# Redesigning a Minibinder Interface on a Uma2 Family Endonuclease

The target was a Uma2 family endonuclease, a member of a bacterial protein family, abundant in cyanobacteria, whose fold resembles that of restriction enzymes. The chain used here may be one domain of the protein. The binder was a minibinder of 68 residues. All the structures and binding outcomes described here are computed predictions, not measurements, and experiments would be needed to confirm them.

Target sequence: MALTQSEGLSVEQYLADEAVSEDRHEYFDGLIYAMTGGTSAHNTLALNLHMALRPHLKGSPCRIYVNDMRLRVDAANCYFYPDVVVTCEAVDAKTTTLESAKVIVEVLSPATSNYDQGKKFAVYRQLESLQEYVLIDSELKSVRVYRRAEQGDWIFHAYTNDETVRLASIDFSVSLTELYDDTGIEE

Starting binder sequence: RVRRLQFDDDDDPFEILDKLFRRARRLHDDPDDVELIFNPDKDTIRLIFPDGDDDDDEEEVFIVERRR

Predicted complex (target, then binder):
Amino acid sequence: MALTQSEGLSVEQYLADEAVSEDRHEYFDGLIYAMTGGTSAHNTLALNLHMALRPHLKGSPCRIYVNDMRLRVDAANCYFYPDVVVTCEAVDAKTTTLESAKVIVEVLSPATSNYDQGKKFAVYRQLESLQEYVLIDSELKSVRVYRRAEQGDWIFHAYTNDETVRLASIDFSVSLTELYDDTGIEE
Amino acid sequence: RVRRLQFDDDDDPFEILDKLFRRARRLHDDPDDVELIFNPDKDTIRLIFPDGDDDDDEEEVFIVERRR
Repeated sequence: MALTQSEGLSVEQYLADEAVSEDRHEYFDGLIYAMTGGTSAHNTLALNLHMALRPHLKGSPCRIYVNDMRLRVDAANCYFYPDVVVTCEAVDAKTTTLESAKVIVEVLSPATSNYDQGKKFAVYRQLESLQEYVLIDSELKSVRVYRRAEQGDWIFHAYTNDETVRLASIDFSVSLTELYDDTGIEE
Repeated sequence: RVRRLQFDDDDDPFEILDKLFRRARRLHDDPDDVELIFNPDKDTIRLIFPDGDDDDDEEEVFIVERRR
């Protein structure tokens, strides 16, 4: 057997372990990291976004997934569980792992460092399918959107107050008032 | 114009983008027209202010460098 990969936990071992694990783990090319649970506000934000997106995507080739759907980034040999994923490529009904994502959304918690999210963005942007990366703050009304442009550029926009978030890649808009409804989060 | 931004290993590039975006929108007459373009491969941030004269778009380019 030729050793062409770094030492550490193999993908095969990770997937086998993950299938019987009580907790979910993210995989970064041989290293695993346990995931922490979210807060009430975190959960409500993901659900509010899902409620707004589901009717918008009905009848299109795109599907939305919330919680527990694993995403593989093959080019980086990584596996994640993003809070929300929109994919517009065909998905087998029996799959447990997505291999593409047009939109990835992460809801940030106090325990989530910006450094860790920067590392995730560097991996996520290796997905050629990825067009928008969205960060939703769970402590104040703030949403940041990175949209893929030409030649490695990404267009950044931050939304606060009562502004309306625009996800151009899927022709979707939602106000921060609607997104943060019932979360208990103040301005 | 090209400016160089230096930050420590502990600083977060996402935080820099957020600060620059908020500053630019605060200073511009029409904040919806301000564009911030990040190229992580070139470590550049471009602020584009399209609301000058018709022929005179303003652009600030930042080279983001990590301090050792």

The site on the target combined a helix, carrying N114, G118, F121 and R125, with neighboring strands that carried R144, Y146 and the run from A149 to A158. Loop residues Q151, G152, T160 and E163 completed it. Its surface was mixed: F121, Y146, W154 and F156 offered aromatic rings, R125 and R144 positive charge, and E150, D153 and E163 negative charge.

The starting binder met this surface with its first helix and its second strand. From the helix, F14 reached F121 and Y146, L17 touched Y146, F21 covered F156, H157 and A158, and R25 formed a salt bridge with E163. On the strand, L36 and F38 made backbone hydrogen bonds with the target's F156 and W154, extending its sheet. Nearby, N39 bonded to Q151 and D153, D41 paired with R125, and R46 paired with D153.

## Trial 1: positions 17, 37 and 38

Three substitutions were made together in the starting design: L to F at position 17, I to V at position 37, and F to Y at position 38. In the binder, L17 had touched the target's Y146, I37 had rested against D153, and F38 had shared backbone hydrogen bonds with W154.

The variant ranked level with the starting design, which remained the best design so far. F17 reached F156 as well as Y146, while V37 and Y38 kept their predecessors' contacts. D18 gained a salt bridge with R144, but D41 lost its own with R125. The replacements were similar in character to the originals, which may be why so little changed.

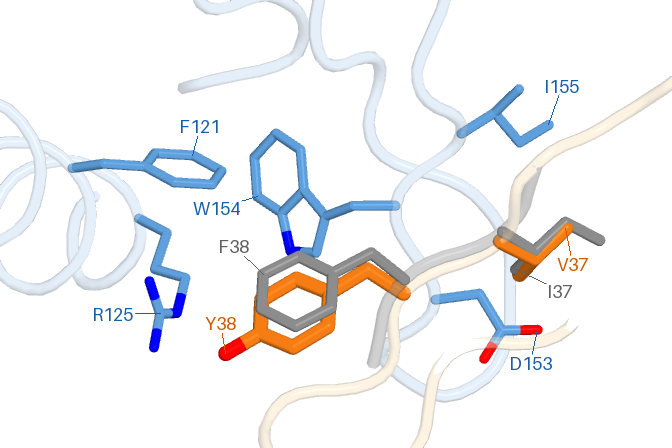
Close-up of F38Y and I37V near target residues F121, R125, D153, W154 and I155, with the old side chains in gray, the new ones in orange and the target's residues in blue. In every panel, a dashed line is a polar contact in that particular model; only those that persist from model to model count as bonds in the text.

## Trial 2: position 36

The substitution was L to K at position 36, again in the starting design. L36 sat on the binder's second strand, joined to F156 by backbone hydrogen bonds, with its side chain against the same target residue.

The variant ranked lower, so the starting design stayed in place. K36 kept both the backbone bonds and the contact with F156. Elsewhere, F38 gained F121 and F21 lost H157. A likely reason is that lysine put a positive charge where an oily side chain had faced an aromatic ring.

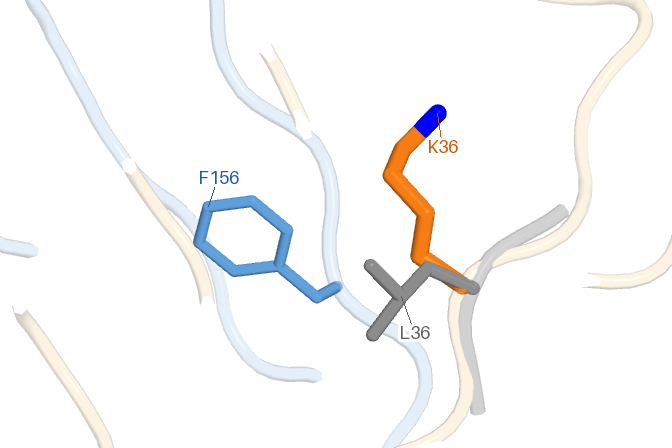
Close-up of L36K beside target residue F156.

## Trial 3: position 14

The substitution was F to L at position 14. In the starting design, F14 lay on the first helix and touched Q117, G118, F121, Y133, L135 and Y146 of the target.

Predicted affinity was higher, and the variant became the best design so far. L14 gave up Y133 and L135 but held the other four residues, while the binder's F38 gained contact with F121, W154 and F156. The smaller leucine may have let F38 settle closer to the target, although the contacts alone do not prove it.

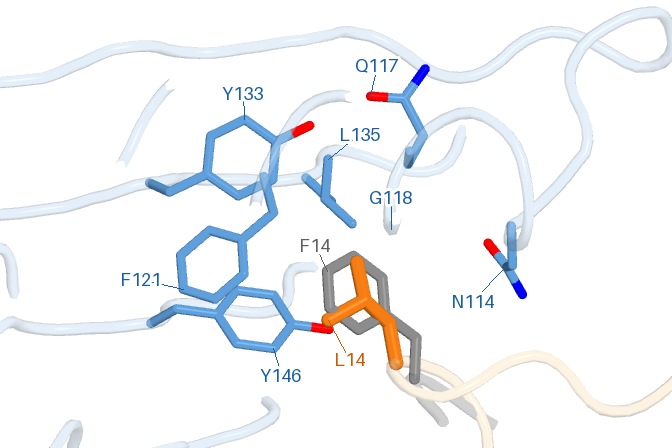
Close-up of F14L among target residues N114, Q117, G118, F121, Y133, L135 and Y146.

## Trial 4: position 37

The substitution was I to R at position 37, on the design carrying L14. I37 had rested against the target's D153.

The ranking was essentially unchanged, and the substitution was not kept. R37 lay against I155 instead, and no salt bridge to D153 appeared. Arginine's long carbon chain can rest on an oily neighbor, so one modest contact seems to have replaced another.

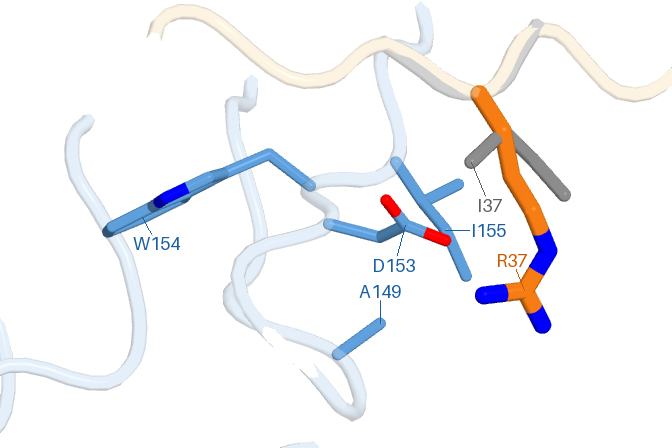
Close-up of I37R with target residues A149, D153, W154 and I155.

## Trial 5: positions 14 and 36

Two substitutions were paired: L back to F at position 14, and L to M at position 36. L14 touched Q117, G118, F121 and Y146, and L36 made its backbone bonds and side-chain contact with F156.

The pair finished on a par with the best design so far, which was retained. F14 kept G118, F121 and Y146, and M36 kept everything L36 had done. F38 lost W154 and F156, and N39 lost a bond to the backbone of G152. Because F38 lost contacts without a fall in rank, its contacts cannot be the whole explanation for trial 3. An effect of one substitution could also have masked the other.

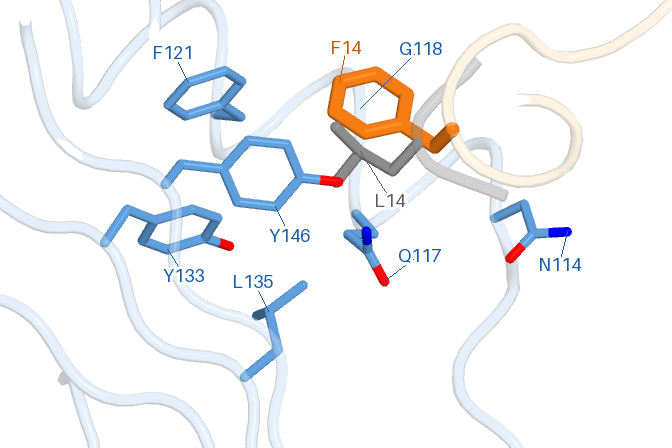
Close-up of L14F among target residues N114, Q117, G118, F121, Y133, L135 and Y146.

## Trial 6: positions 21, 38 and 39

Three substitutions arrived together: F to V at position 21, F to R at position 38, and N to H at position 39. F21 covered F156, H157 and A158. F38 touched F121, Y146, W154 and F156 besides bonding to W154 through its backbone. The side chain of N39 bonded to D153 and to the backbones of Q151 and G152.

The variant ranked far lower and was dropped. The prediction no longer placed the binder reliably on the target, so no new contacts could be read. Removing two aromatic side chains from an aromatic-rich site is a plausible cause, but the three changes cannot be separated.

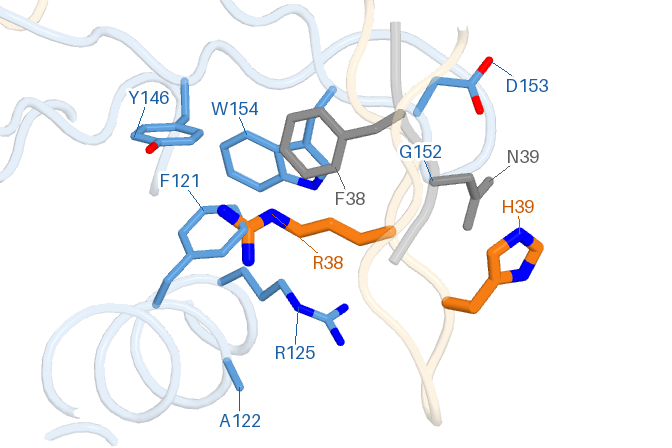
Close-up of F38R and N39H, with the variant laid onto the earlier design's pose, near target residues F121, A122, R125, Y146, G152, D153 and W154.

## Trial 7: position 23

The substitution was R to E at position 23, on the first helix. R23 had made no lasting contact with the target.

The variant was predicted to bind about as well as the best design so far, which was left unaltered. E23 made no lasting contact either, though the backbone of L14 gained a hydrogen bond to Y146. With position 23 outside the interface, reversing its charge probably had little to act on.

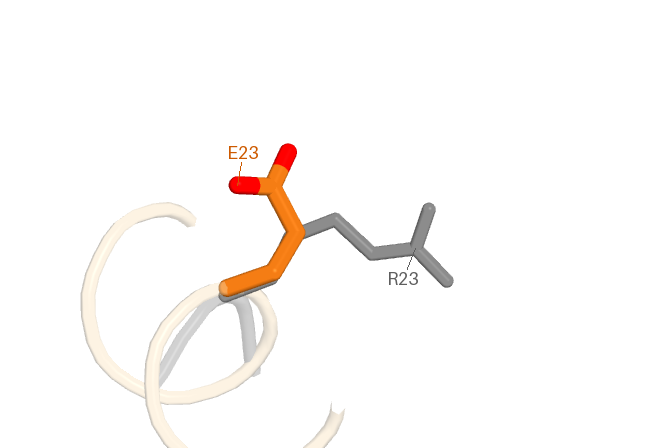
Close-up of R23E, where no target residue is close enough to be drawn.

## Trial 8: positions 18, 22 and 59

Three substitutions were combined: D to E at position 18, R to F at position 22, and E to P at position 59. D18 touched the target's R144 and F156, R22 had a hydrogen bond to S142, and E59, in a loop, touched nothing on the target.

The variant ranked higher and was carried forward. E18 formed a salt bridge with R144, and F22 lay against A158 and T160. P59 remained out of contact. These gains came despite losses at L14, which left G118, and at F38, whose side chain left Y146 and W154. The new charge pair and the added aromatic contact may both have helped, but no variant tested them apart.

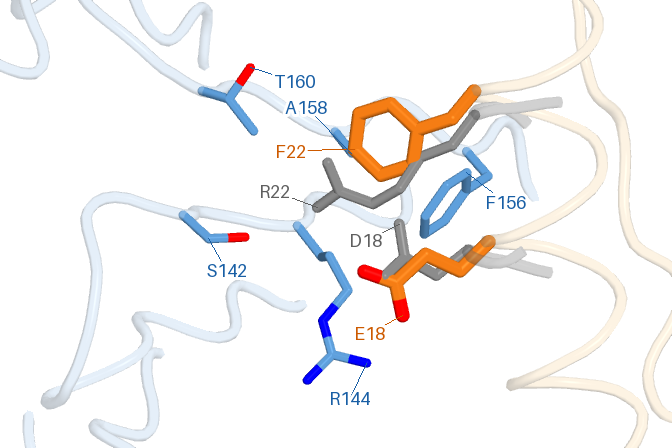
Close-up of D18E and R22F with target residues S142, R144, F156, A158 and T160.

## Trial 9: position 36

The substitution was L to I at position 36, now alongside E18, F22 and P59. L36 was held to F156 by backbone hydrogen bonds.

There was no clear shift in rank, and L36 was kept. I36 preserved the backbone bonds and added side-chain contact with F156. Leucine and isoleucine are alike in size and oiliness, which fits the flat result.

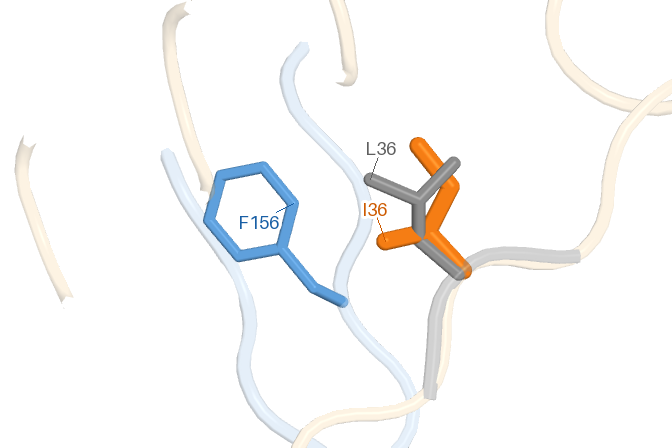
Close-up of L36I beside target residue F156.

## Trial 10: positions 36 and 37

Two neighboring substitutions were made: L to V at position 36, and I to R at position 37. L36 had its backbone bonds with F156, and I37 rested against D153.

Predicted affinity was higher, and both substitutions joined the best design so far. V36 kept the backbone bonds. R37 formed salt bridges with E150 and D153 and also touched I155, which E35 now reached too. F38 lost F121. Arginine's positive charge suited this acidic patch, yet the same residue had made no difference in trial 4, without these salt bridges. The gain may therefore have depended on V36 or on the changes already carried.

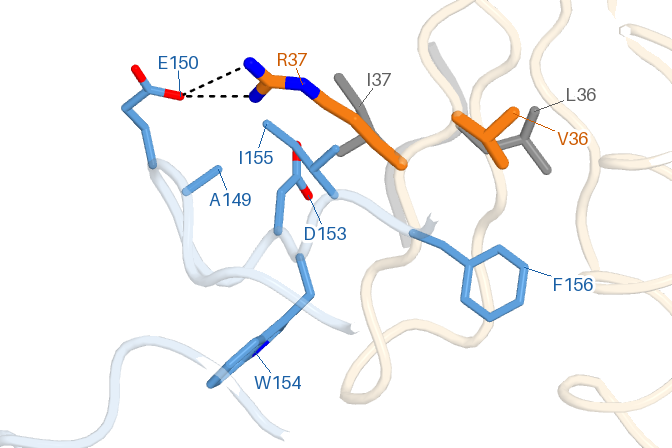
Close-up of I37R and L36V with target residues A149, E150, D153, W154, I155 and F156.

## Trial 11: positions 18 and 38

Two substitutions were joined: E to P at position 18, and F to G at position 38. E18 held a salt bridge with R144 and touched F156. F38 kept its backbone bonds with W154.

The variant ranked lower and went no further. P18 still touched F156 but lost R144, while G38 retained the backbone bonds. D12 gained a salt bridge with R125, and L14 exchanged Y146 for F121 and R125. E15 lost its hydrogen bond to N114, and F22 lost T160. Proline has no charge to offer R144, a likely part of the cost, though the effect of the glycine cannot be separated.

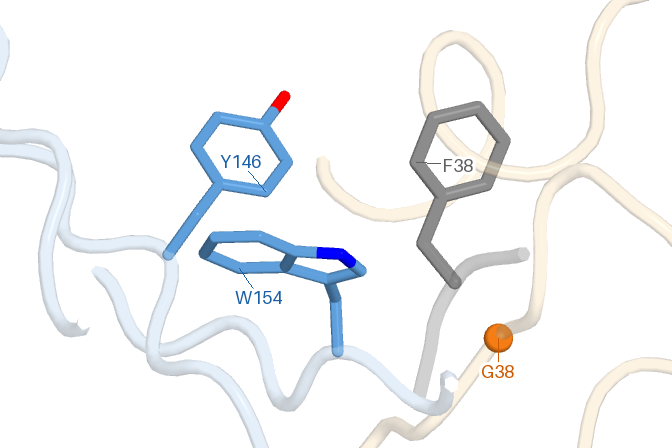
Close-up of F38G near target residues Y146 and W154.

## Trial 12: position 36

The substitution was V to K at position 36. V36 made backbone hydrogen bonds with F156.

The variant ranked far lower, and V36 stayed. K36 kept those backbone bonds, and R25 gained a hydrogen bond to the backbone of A158, but L17 lost Y146 and D41 lost its salt bridge with R125. As in trial 2, a charged side chain probably fitted poorly beside the aromatic F156.

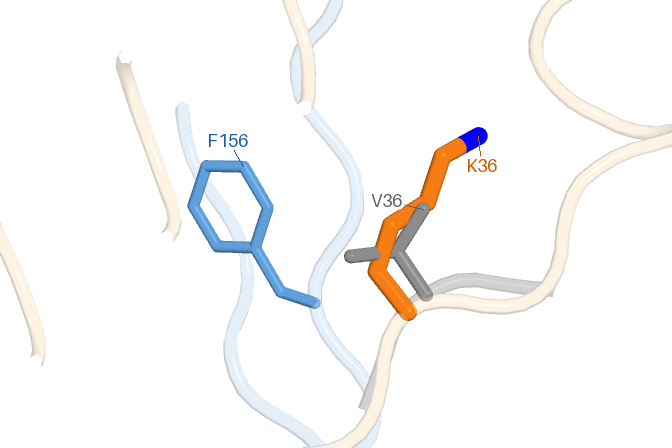
Close-up of V36K beside target residue F156.

## Trial 13: position 21

The substitution was F to N at position 21. F21 covered F156, H157 and A158.

Predicted affinity was lower, so F21 was retained. N21 touched only F156, and its neighbor F22 lost A158 and T160. V36 gained contact with F156, which did not make up the difference. Asparagine is smaller and more polar than phenylalanine, and so probably covered this patch less well.

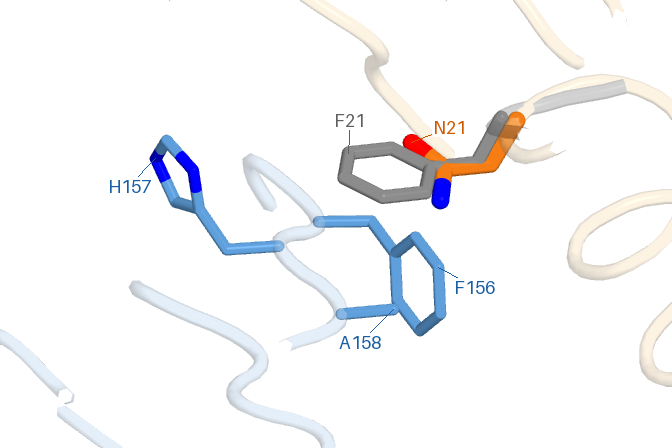
Close-up of F21N with target residues F156, H157 and A158.

## Trial 14: positions 21 and 41

Two substitutions were combined: F to L at position 21, and D to I at position 41. F21 again covered F156, H157 and A158, and D41 held a salt bridge with R125.

The variant ranked far lower and was discarded. L21 kept only F156, and I41 made just a slight contact with G152. F22 also lost A158 and T160, and L17 lost Y146. Isoleucine cannot pair with a charged arginine, and leucine has no aromatic ring, so either change may have contributed.

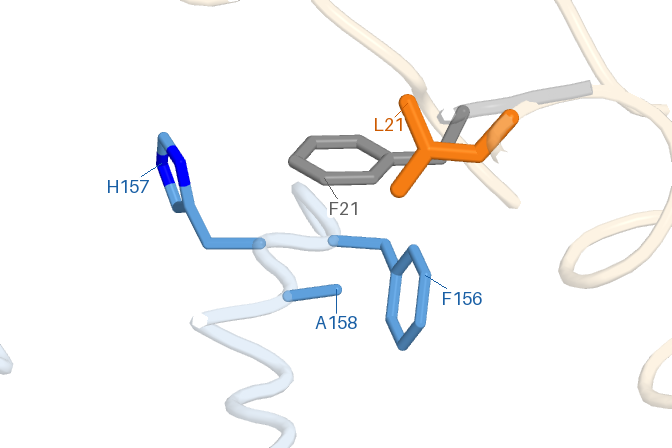
Close-up of F21L with target residues F156, H157 and A158.

## Trial 15: positions 14, 28 and 30

Three substitutions were made at once: L to Y at position 14, H to Y at position 28, and D to P at position 30. L14 touched Y146, while H28 and D30, both in a loop, had no lasting contact with the target.

The variant ranked higher and replaced its parent as the best design so far. Y14 touched G118, F121 and Y146, and P40 gained F121. Y28 and P30 stayed out of contact. E15 lost N114, and E18 lost F156. Tyrosine's larger aromatic side chain may have suited F121 and Y146, but the loop changes could have contributed indirectly.

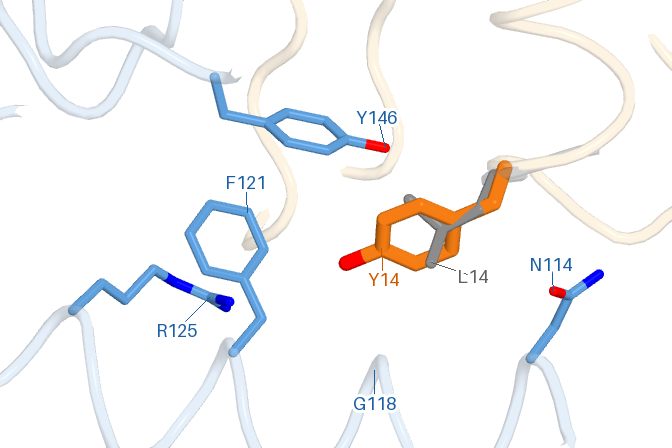
Close-up of L14Y with target residues N114, G118, F121, R125 and Y146.

## Trial 16: position 17

The substitution was L to T at position 17. L17 touched Y146 and F156.

The rank held steady, and L17 was kept. T17 touched F156 but not Y146, and P40 lost F121. In return, E18 regained F156 and N39 touched G152. The smaller threonine reached less of the target, a loss these gains may have offset.

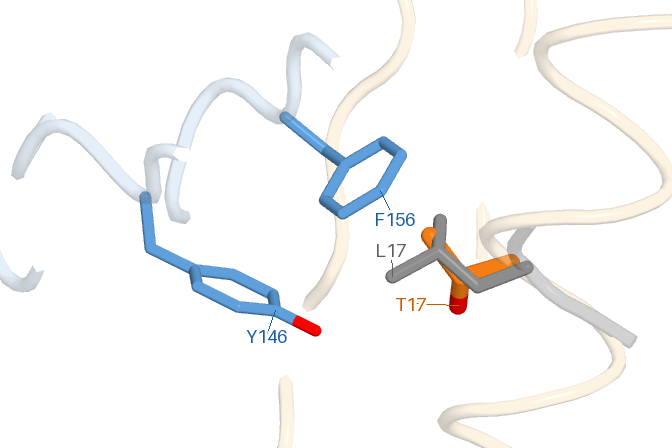
Close-up of L17T with target residues Y146 and F156.

## Trial 17: positions 1 and 17

Two substitutions were paired: R to G at position 1, and once more L to T at position 17. R1 had no lasting contact with the target, and L17 touched Y146 and F156.

Predicted affinity was much the same, and neither change was adopted. G1 remained out of contact, and T17 again kept only F156. E15 gained a hydrogen bond to N114 and E18 regained F156, while P40 lost F121. The likely reading is that position 1 lay too far from the interface to matter much.

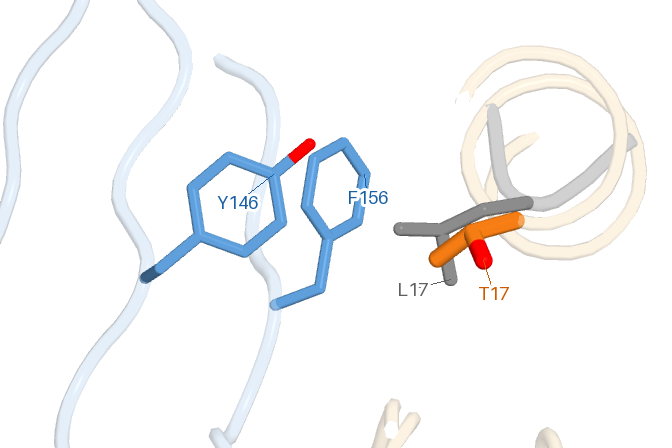
Close-up of L17T, made together with R1G, with target residues Y146 and F156.

## Trial 18: positions 3 and 15

Two substitutions were combined: R to Y at position 3, and E to D at position 15. Neither R3 nor E15 had a lasting contact with the target.

The variant matched the best design so far without displacing it. Y3 stayed out of contact, while D15 gained a hydrogen bond to N114. One added polar contact was apparently too little to shift the prediction.

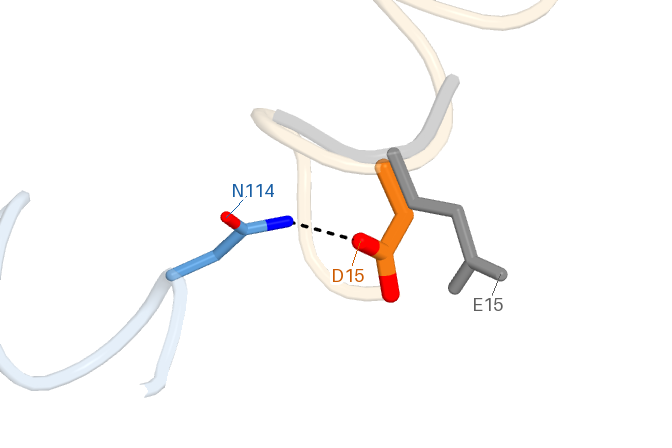
Close-up of E15D near target residue N114.

## The best design overall

The best design overall was the one from trial 15. It ranked far higher than the starting design, and its interface was predicted with confidence.

Final binder sequence: RVRRLQFDDDDDPYEILEKLFFRARRLYDPPDDVEVRFNPDKDTIRLIFPDGDDDDDEPEVFIVERRR

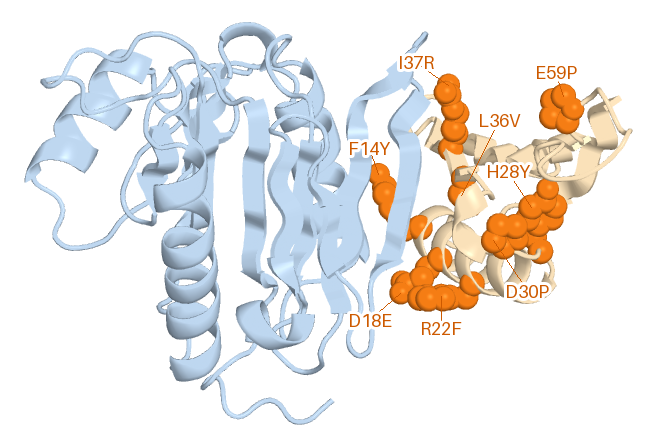
The whole final complex, with the target in pale blue, the binder in pale orange, and the side chains that differ from the start shown as orange spheres.

## What this target wants from a binder

The predictions favored a binder that lays one helix and one strand across the site, with oily side chains over the aromatic residues and charges placed opposite their partners.

On the helix, position 21 most clearly called for phenylalanine against F156, H157 and A158. Asparagine there ranked lower by itself, and valine and leucine appeared only in combinations that fell far. Position 14 favored an oily or aromatic side chain near F121 and Y146: leucine improved on phenylalanine, and tyrosine came with a later gain shared with two other changes. Position 17 was forgiving. Glutamate at position 18, facing R144, and phenylalanine at position 22, near A158 and T160, arrived together in a better-ranked design, so their separate worth is unknown.

On the strand, position 36 favored an uncharged, oily side chain beside F156, and lysine was the one to avoid, having ranked lower in two different backgrounds. Arginine at position 37 suited the acidic E150 and D153, but its benefit appeared only alongside valine at position 36. Keeping phenylalanine at position 38 was the cautious choice: tyrosine was tolerated in a combination, whereas glycine and arginine appeared only in combinations that ranked lower.

Keeping aspartate at position 41 opposite R125 also looked prudent, although its replacement was never tested alone. The pairs of R25 with E163 and R46 with D153 persisted into the final design, but neither arginine was ever substituted, so their importance remains an expectation based on charge.